A binder at this site had to handle greasy side chains and polar backbone together. The target, a DUF2249 domain-containing protein from Fervidicoccus fontis, presented nonpolar residues on a helix and neighbouring strands, including F52, V68, P70 and I75. Beside them lay loop and strand backbone groups, which give up their water readily only when offered another hydrogen-bonding partner.

Target sequence: MSSSSCKEKEIVIEDVSKCTEHPFTLLIEKMECANENGEIFAVTVPSGTVPFNLLLDYANKYNVLIDVKPENDKIKYIIIPKKRSNKF

Starting nanobody (VHH): QVQLQESGGGLVQPGGSLRLSCAASGRTSGAILDSWFRQAPGKEREFVATANVYNGRTFYADSVQGRFTVSRDNAKNTVYLQMNSLKPEDTAVYYCAILIEGDSGGAPFYWGQGTQVTVSS

Predicted structure:
């Protein structure tokens, strides 16, 4: 996830126990990417994995919006920069 | 702990309407998503509708778009699914699922026990 951490725009995590990086950390990295690049990112994780109130605090810090959609027993977190890219 | 109980299911003719209710009890502050799922016999559970409590946005499965409406009455801690123009394909057990910030960190889904909806002439 070093220099290429902003290349993947959609990530699905099936099993948290097999991640080298906690999904919450990944969401924060994608917030940085979204804020810097003006691009939308999505991370889908099992429910119960992400502390939502803390996630919102970081979203405010990085000037991004969070949208949330259920996908069965997983949650898709959509990270939307307030300074959107003008790619049409 | 949060407990959810659905009600309002039943038998209805094609083209009819039903309103499902989901009464929430226990610690109900901090709700994030009010969601409805359904499961027909022999099929996997599928998404129906959700409302984002924190921003007011709604999202519907294509198969129910324009016919179903999700809403909440905060004073009653109750989530609703208004189902109009019902079709035989809507026959299923309907489950309420609410995403709520948990005590242990994370935000788990809490699930109801389900209510049967049968659309048949």
């Amino acid at each position: 996830m070093s220099s290429s951490s902003c290349k993947e725009k959609e990530i699905v995590i099936e099993d948290v126990s097999k991640c080298t990086e906690h999904p919450f950390t990944l969401l924060i990295e994608k917030m940085e990417c979204a804020n810097e690049n003006g691009e939308i990112f999505a991370v889908t994780v099992p429910s119960g994995t992400v502390p939502f109130n803390l996630l919102l605090d970081y979203a405010n810090k990085y000037n991004v919006l969070i949208d949330v959609k259920p996908e069965n027993d997983k949650i898709k977190y959509i990270i939307i920069p307030k300074k959107r890219s003008n790619k049409f | 702990q949060v407990q959810l109980q659905e009600s309002g299911g039943g038998l209805v003719q094609p083209g009819g309407s039903l309103r499902l209710s989901c009464a929430a009890s226990g610690r109900t502050s901090g709700a994030i998503l009010d969601s409805w799922f359904r499961q027909a016999p022999g099929k996997e559970r599928e998404f129906v509708a959700t409302a984002n409590v924190y921003n007011g946005r709604t999202f519907y499965a294509d198969s129910v778009q324009g016919r179903f409406t999700v809403s909440r009455d905060n004073a009653k801690n109750t989530v609703y699914l208004q189902m109009n123009s019902l079709k035989p394909e809507d026959t299923a057990v309907y489950y309420c699922a609410i995403l709520i910030e948990g005590d242990s960190g994370g935000a788990p889904f809490y699930w109801g026990q389900g209510t049967q909806v049968t659309v048949s002439s």

Residues are numbered sequentially along each chain, not by an antibody scheme. Nothing was measured in the lab: every structure and every effect described here was computed. Each candidate carried one substitution in the binder and was compared with the baseline, the best design up to that point.

## Candidate 1: I32L

With I32L made, the binder was predicted to bind the target less well. Its I32, in CDR1, had rested against target F52, whereas the leucine version yielded no reliable model of the complex. Leucine is the same size as isoleucine but branches one carbon farther out, so shape may have mattered here. The starting design remained the baseline.

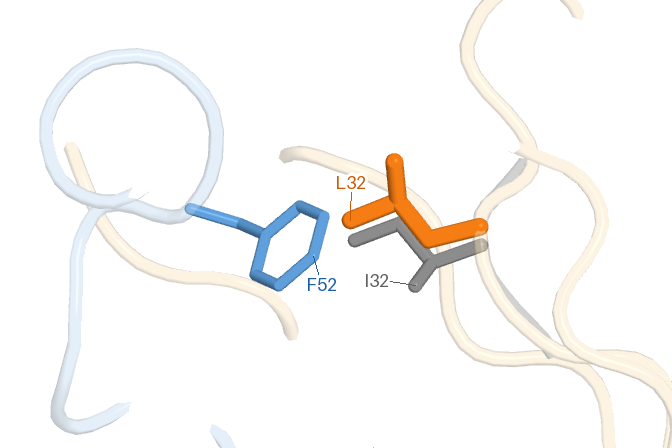
I32L beside target F52, with the old side chain in gray, the new one in orange and the target in blue. The close-ups each come from a single predicted structure, whose polar contacts are dashed; a bond that most other predictions lack is treated as absent in the text.

## Candidate 2: F109L

When F109L was made, predicted binding went up. In CDR3, F109 had lain against target S47, P70 and I75. Leucine kept only the I75 contact, while the binder's framework residue W111 reached target N72. A smaller nonpolar side chain may have let the surrounding surfaces settle together better. F109L was carried into the baseline.

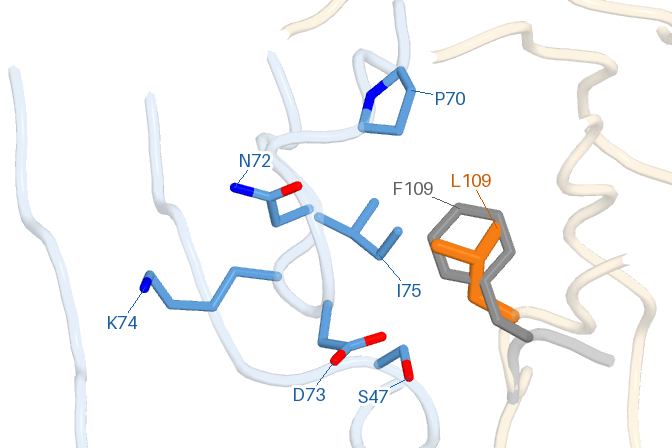
F109L with target S47, P70, N72 and I75.

## Candidate 3: G106R

Within the binder, G106R sharply decreased the predicted affinity. G106, in CDR3, had only grazed target G48, V50 and P51, and with arginine the complex could not be modelled confidently. Glycine takes little room and allows backbone angles that other residues resist, and either property may have been needed so close to the target's loop. The baseline stood.

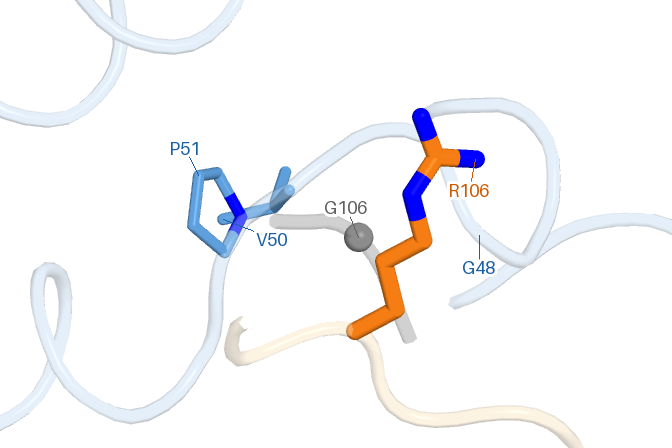
G106R with target G48, V50 and P51.

## Candidate 4: L99N

Once L99N was introduced, the binder was expected to bind far worse. L99, in CDR3, had packed against target I75, and the asparagine variant found no dependable placement. An amide facing a hydrocarbon side chain loses water without gaining a hydrogen bond, which probably made it a poor substitute. The substitution was dropped.

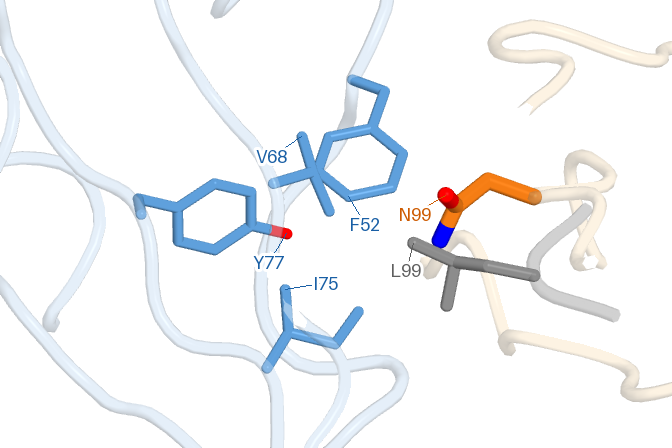
L99N with target F52, V68, I75 and Y77.

## Candidate 5: I32W

Making I32W sent predicted binding steeply down. The binder's I32 had touched target F52, but tryptophan gave no trustworthy complex. Although aromatic rings can stack favorably, an indole was probably too bulky for the space that isoleucine occupied. The baseline kept I32.

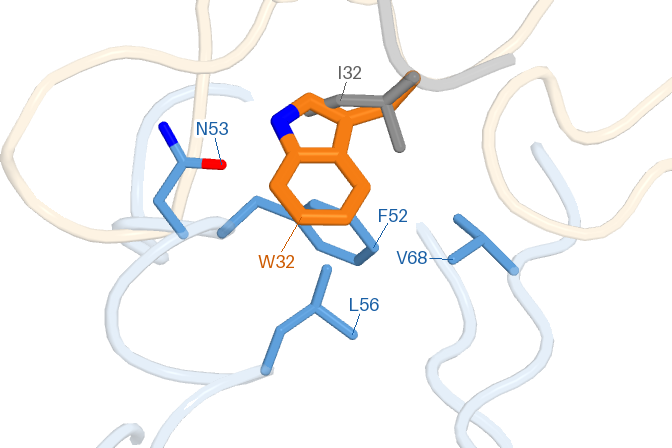
I32W laid onto the earlier design's pose, with target F52, N53, L56 and V68.

## Candidate 6: F59G

The F59G change greatly reduced the computed affinity. In the baseline, this CDR2 ring lay against target D67 and K69, and without it the binding pose was uncertain. Even charged residues have carbon stretches that a ring can cover. Glycine removed that cover and may also have loosened the binder's own strand. F59 was retained.

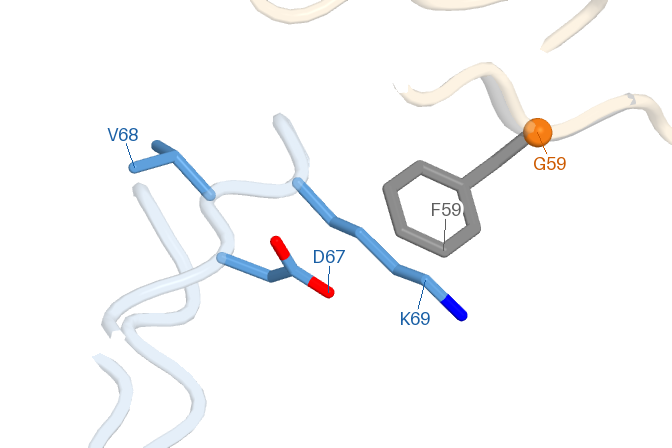
F59G laid onto the earlier design's pose, with target D67, V68 and K69.

## Candidate 7: L33A

With L33A in place, the binder was predicted to bind better. L33, in CDR1, had contacted target V68 and P70, while alanine touched only P70. Around it, binder I32 reached target V68, F37 reached target E71, and L109 reached P70. Binder F47 lost its contact with P70, and P108 lost target G48.

This redistribution suggested that the shorter side chain let the target seat differently, with neighbours taking over leucine's packing. L33A joined F109L in the baseline.

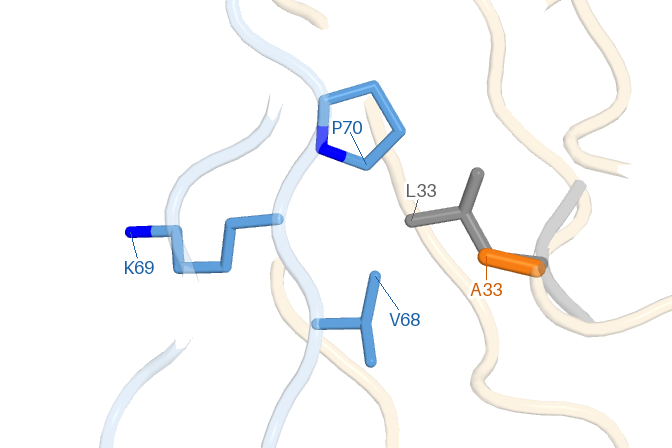
L33A with target V68, K69 and P70.

## Candidate 8: I32M

When I32M was made, predicted binding fell a long way. Binder I32 now touched both F52 and V68 of the target, but methionine kept only F52. Binder A33 shifted from target P70 to V68, and binder N55 gained a hydrogen bond to the backbone of target I66, while binder E101 lost its bond to the backbone of target N53. The longer, flexible chain seemed to disturb the fit well beyond its own position. It was not kept.

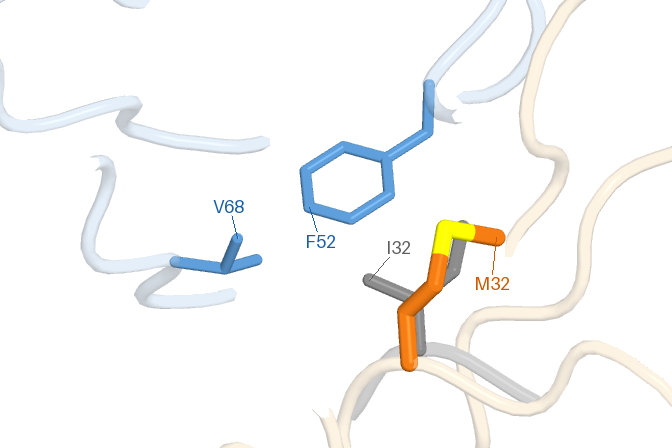
I32M with target F52 and V68.

## Candidate 9: I32V

Within the binder, I32V left the predicted affinity essentially unaltered. Valine preserved the contacts with target F52 and V68. Elsewhere, binder P108 regained target G48 and W111 hydrogen-bonded to target D73, with no clear benefit.

Valine and isoleucine both branch at the beta carbon, next to the backbone, whereas leucine, tryptophan and methionine do not. The position therefore appeared to favor a compact, beta-branched shape. The baseline stayed as it was.

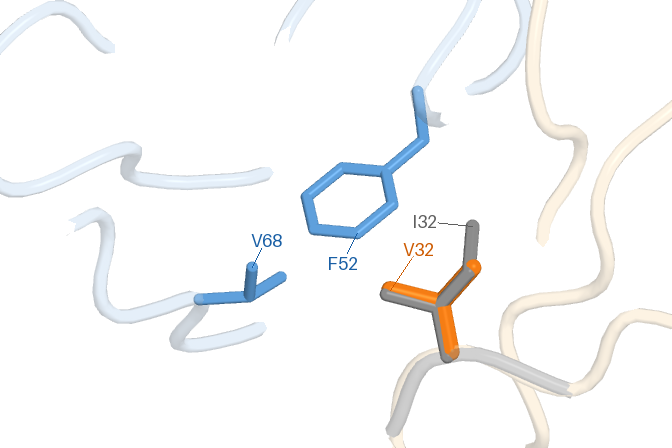
I32V with target F52 and V68.

## Candidate 10: A107L

Given A107L, the binder was expected to bind much more weakly. A107, in CDR3, had formed backbone-to-backbone hydrogen bonds with target G48 and V50. Leucine instead packed against target F52, I75 and Y77. The backbone pairing vanished, and binder E101 lost both its packing against F52 and its bonds to the backbone of target F52 and N53. Fitting the larger side chain had probably displaced the loop, at a cost the new packing could not repay. A107 stayed.

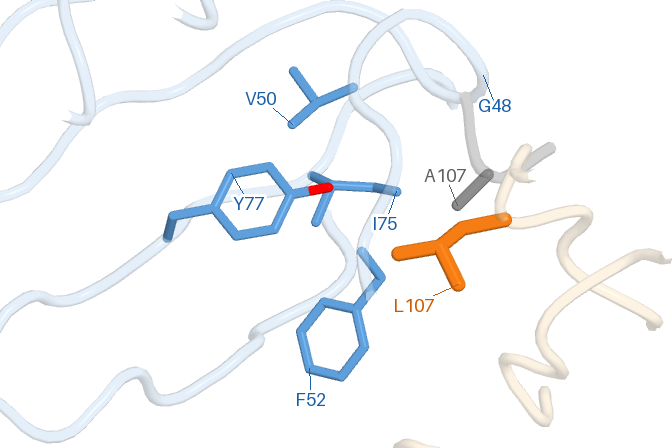
A107L with target G48, V50, F52, I75 and Y77.

## Candidate 11: N52T

Making N52T lowered predicted binding substantially. The binder's N52, in CDR2, had packed against target V68 and hydrogen-bonded to its backbone, whereas threonine scarcely reached that residue. Threonine is also polar, but its hydroxyl sits closer to the main chain than asparagine's amide and was probably too far from the target's strand. The baseline was unchanged.

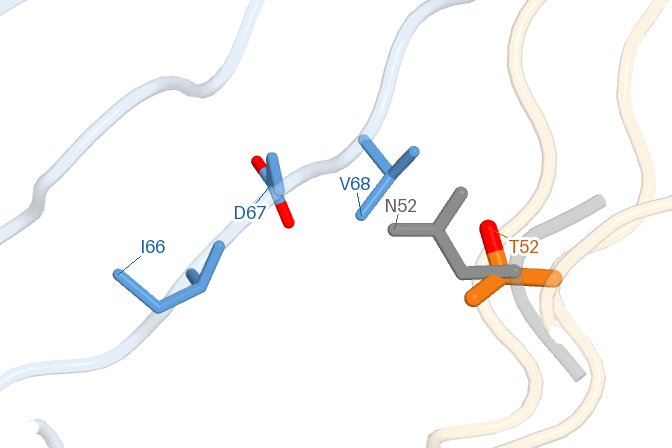
N52T with target I66, D67 and V68.

## Candidate 12: Y54N

The Y54N change caused a large drop in modelled affinity. Y54, in CDR2, had packed against target F52, L56 and V68 while hydrogen-bonding to the backbone of target I66. With asparagine, no convincing arrangement emerged. Tyrosine combines a broad ring with a polar tip, and a short amide could likely supply neither its coverage nor its reach. Y54 was retained.

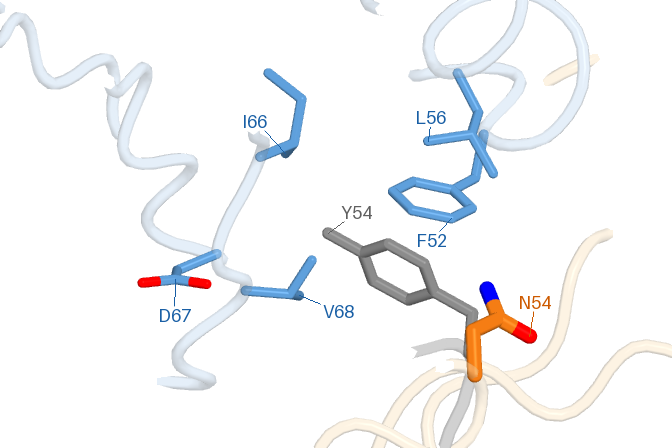
Y54N laid onto the earlier design's pose, with target F52, L56, I66, D67 and V68.

## Candidate 13: G106M

With G106M made, the binder was predicted to bind worse. Where glycine had just brushed target G48, T49, V50 and P51, methionine packed against them, and binder E101 gained a hydrogen bond to target N53. These added contacts did not explain the decline. Since arginine had also been unfavorable, the loop may have depended on glycine's small size or backbone freedom. G106 stayed.

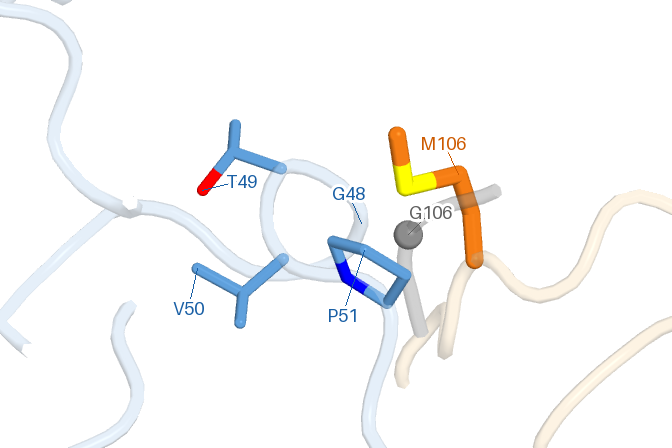
G106M with target G48, T49, V50 and P51.

## Candidate 14: P108K

When P108K was made, predicted binding rose. Neither proline nor lysine at this CDR3 position did more than skim target S47 and G48, but the backbone of neighbouring L109 gained a hydrogen bond to S47. Proline's ring restricts the main chain, so removing it may have let the binder's loop turn toward the target. P108K entered the baseline.

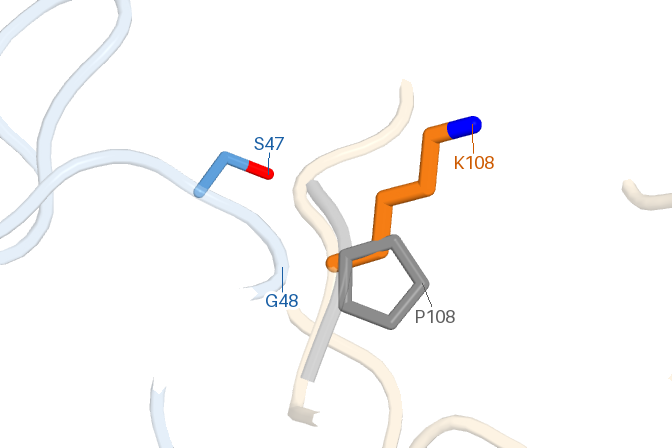
P108K with target S47 and G48.

## Candidate 15: K108T

Within the binder, K108T made no real difference to the predicted affinity. Threonine, like lysine, hardly touched target S47 and G48, and binder E101 lost its packing against target P51 without evident cost. A short, neutral residue serving as well as a long, positive one suggested that the earlier gain came from removing proline rather than adding charge. The baseline kept K108.

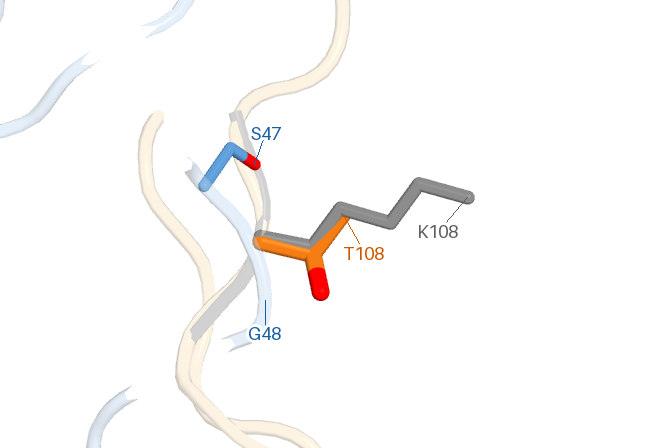
K108T with target S47 and G48.

## Candidate 16: A107M

Once A107M was introduced, the binder was expected to bind far worse. Like leucine, methionine exchanged the backbone hydrogen bonds with target G48 and V50 for packing against target F52, I75 and Y77. Binder E101 also lost packing against target P51 and N53, and binder F37 lost target N72. Even a flexible side chain was apparently too large to leave the backbone pairing intact. The substitution was discarded.

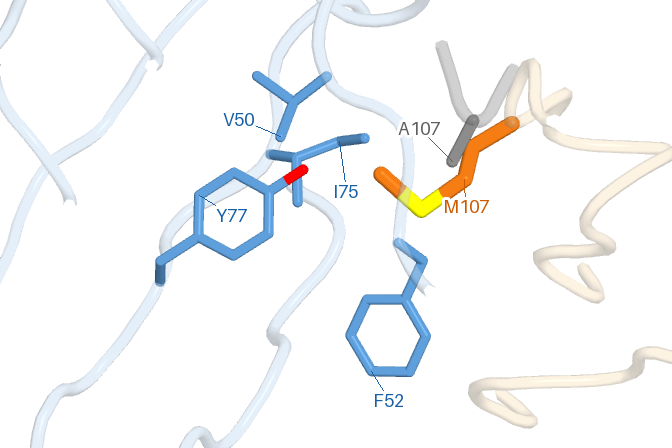
A107M with target V50, F52, I75 and Y77.

## What the predictions favored

The best design combined L33A, P108K and F109L. It was predicted to bind far better than the starting nanobody, and its interface was modelled with confidence.

Final sequence: QVQLQESGGGLVQPGGSLRLSCAASGRTSGAIADSWFRQAPGKEREFVATANVYNGRTFYADSVQGRFTVSRDNAKNTVYLQMNSLKPEDTAVYYCAILIEGDSGGAKLYWGQGTQVTVSS

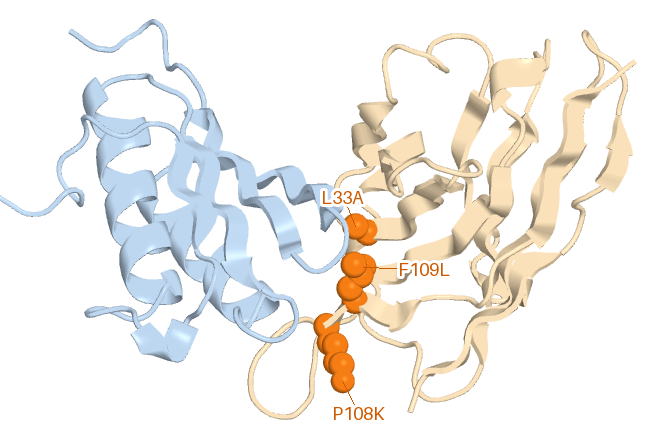
The whole final complex, with the target in pale blue, the binder in pale orange and the substituted side chains A33, K108 and L109 as orange spheres.

Over the target's nonpolar surface, the predictions favored closely fitted side chains. Binder position 32 suited isoleucine or valine against target F52 and V68, and position 33 suited alanine against target P70. Leucine at binder positions 99 and 109 covered target I75, while the binder's aromatic Y54 covered target F52 and L56, and F59 lay along target D67.

For the target's exposed backbone, they favored well-placed polar partners. Binder N52 bonded to target V68 and Y54 to target I66, while a small A107 paired with target G48 and V50. That stretch of CDR3 did best with glycine at 106 and with lysine or threonine rather than proline at 108. Binder E101, bonded to the backbone of target F52 and N53, and binder R57, in a salt bridge with target D67, also featured in the interface, although neither was varied.

The changes to avoid, by these predictions, were added bulk at binder positions 32, 106 and 107, loss of beta branching at 32, a polar residue at 99, shorter reach at 52, and removal of the rings at 54 and 59. Extra packing was a poor trade wherever it displaced the hydrogen bonds to the target's backbone.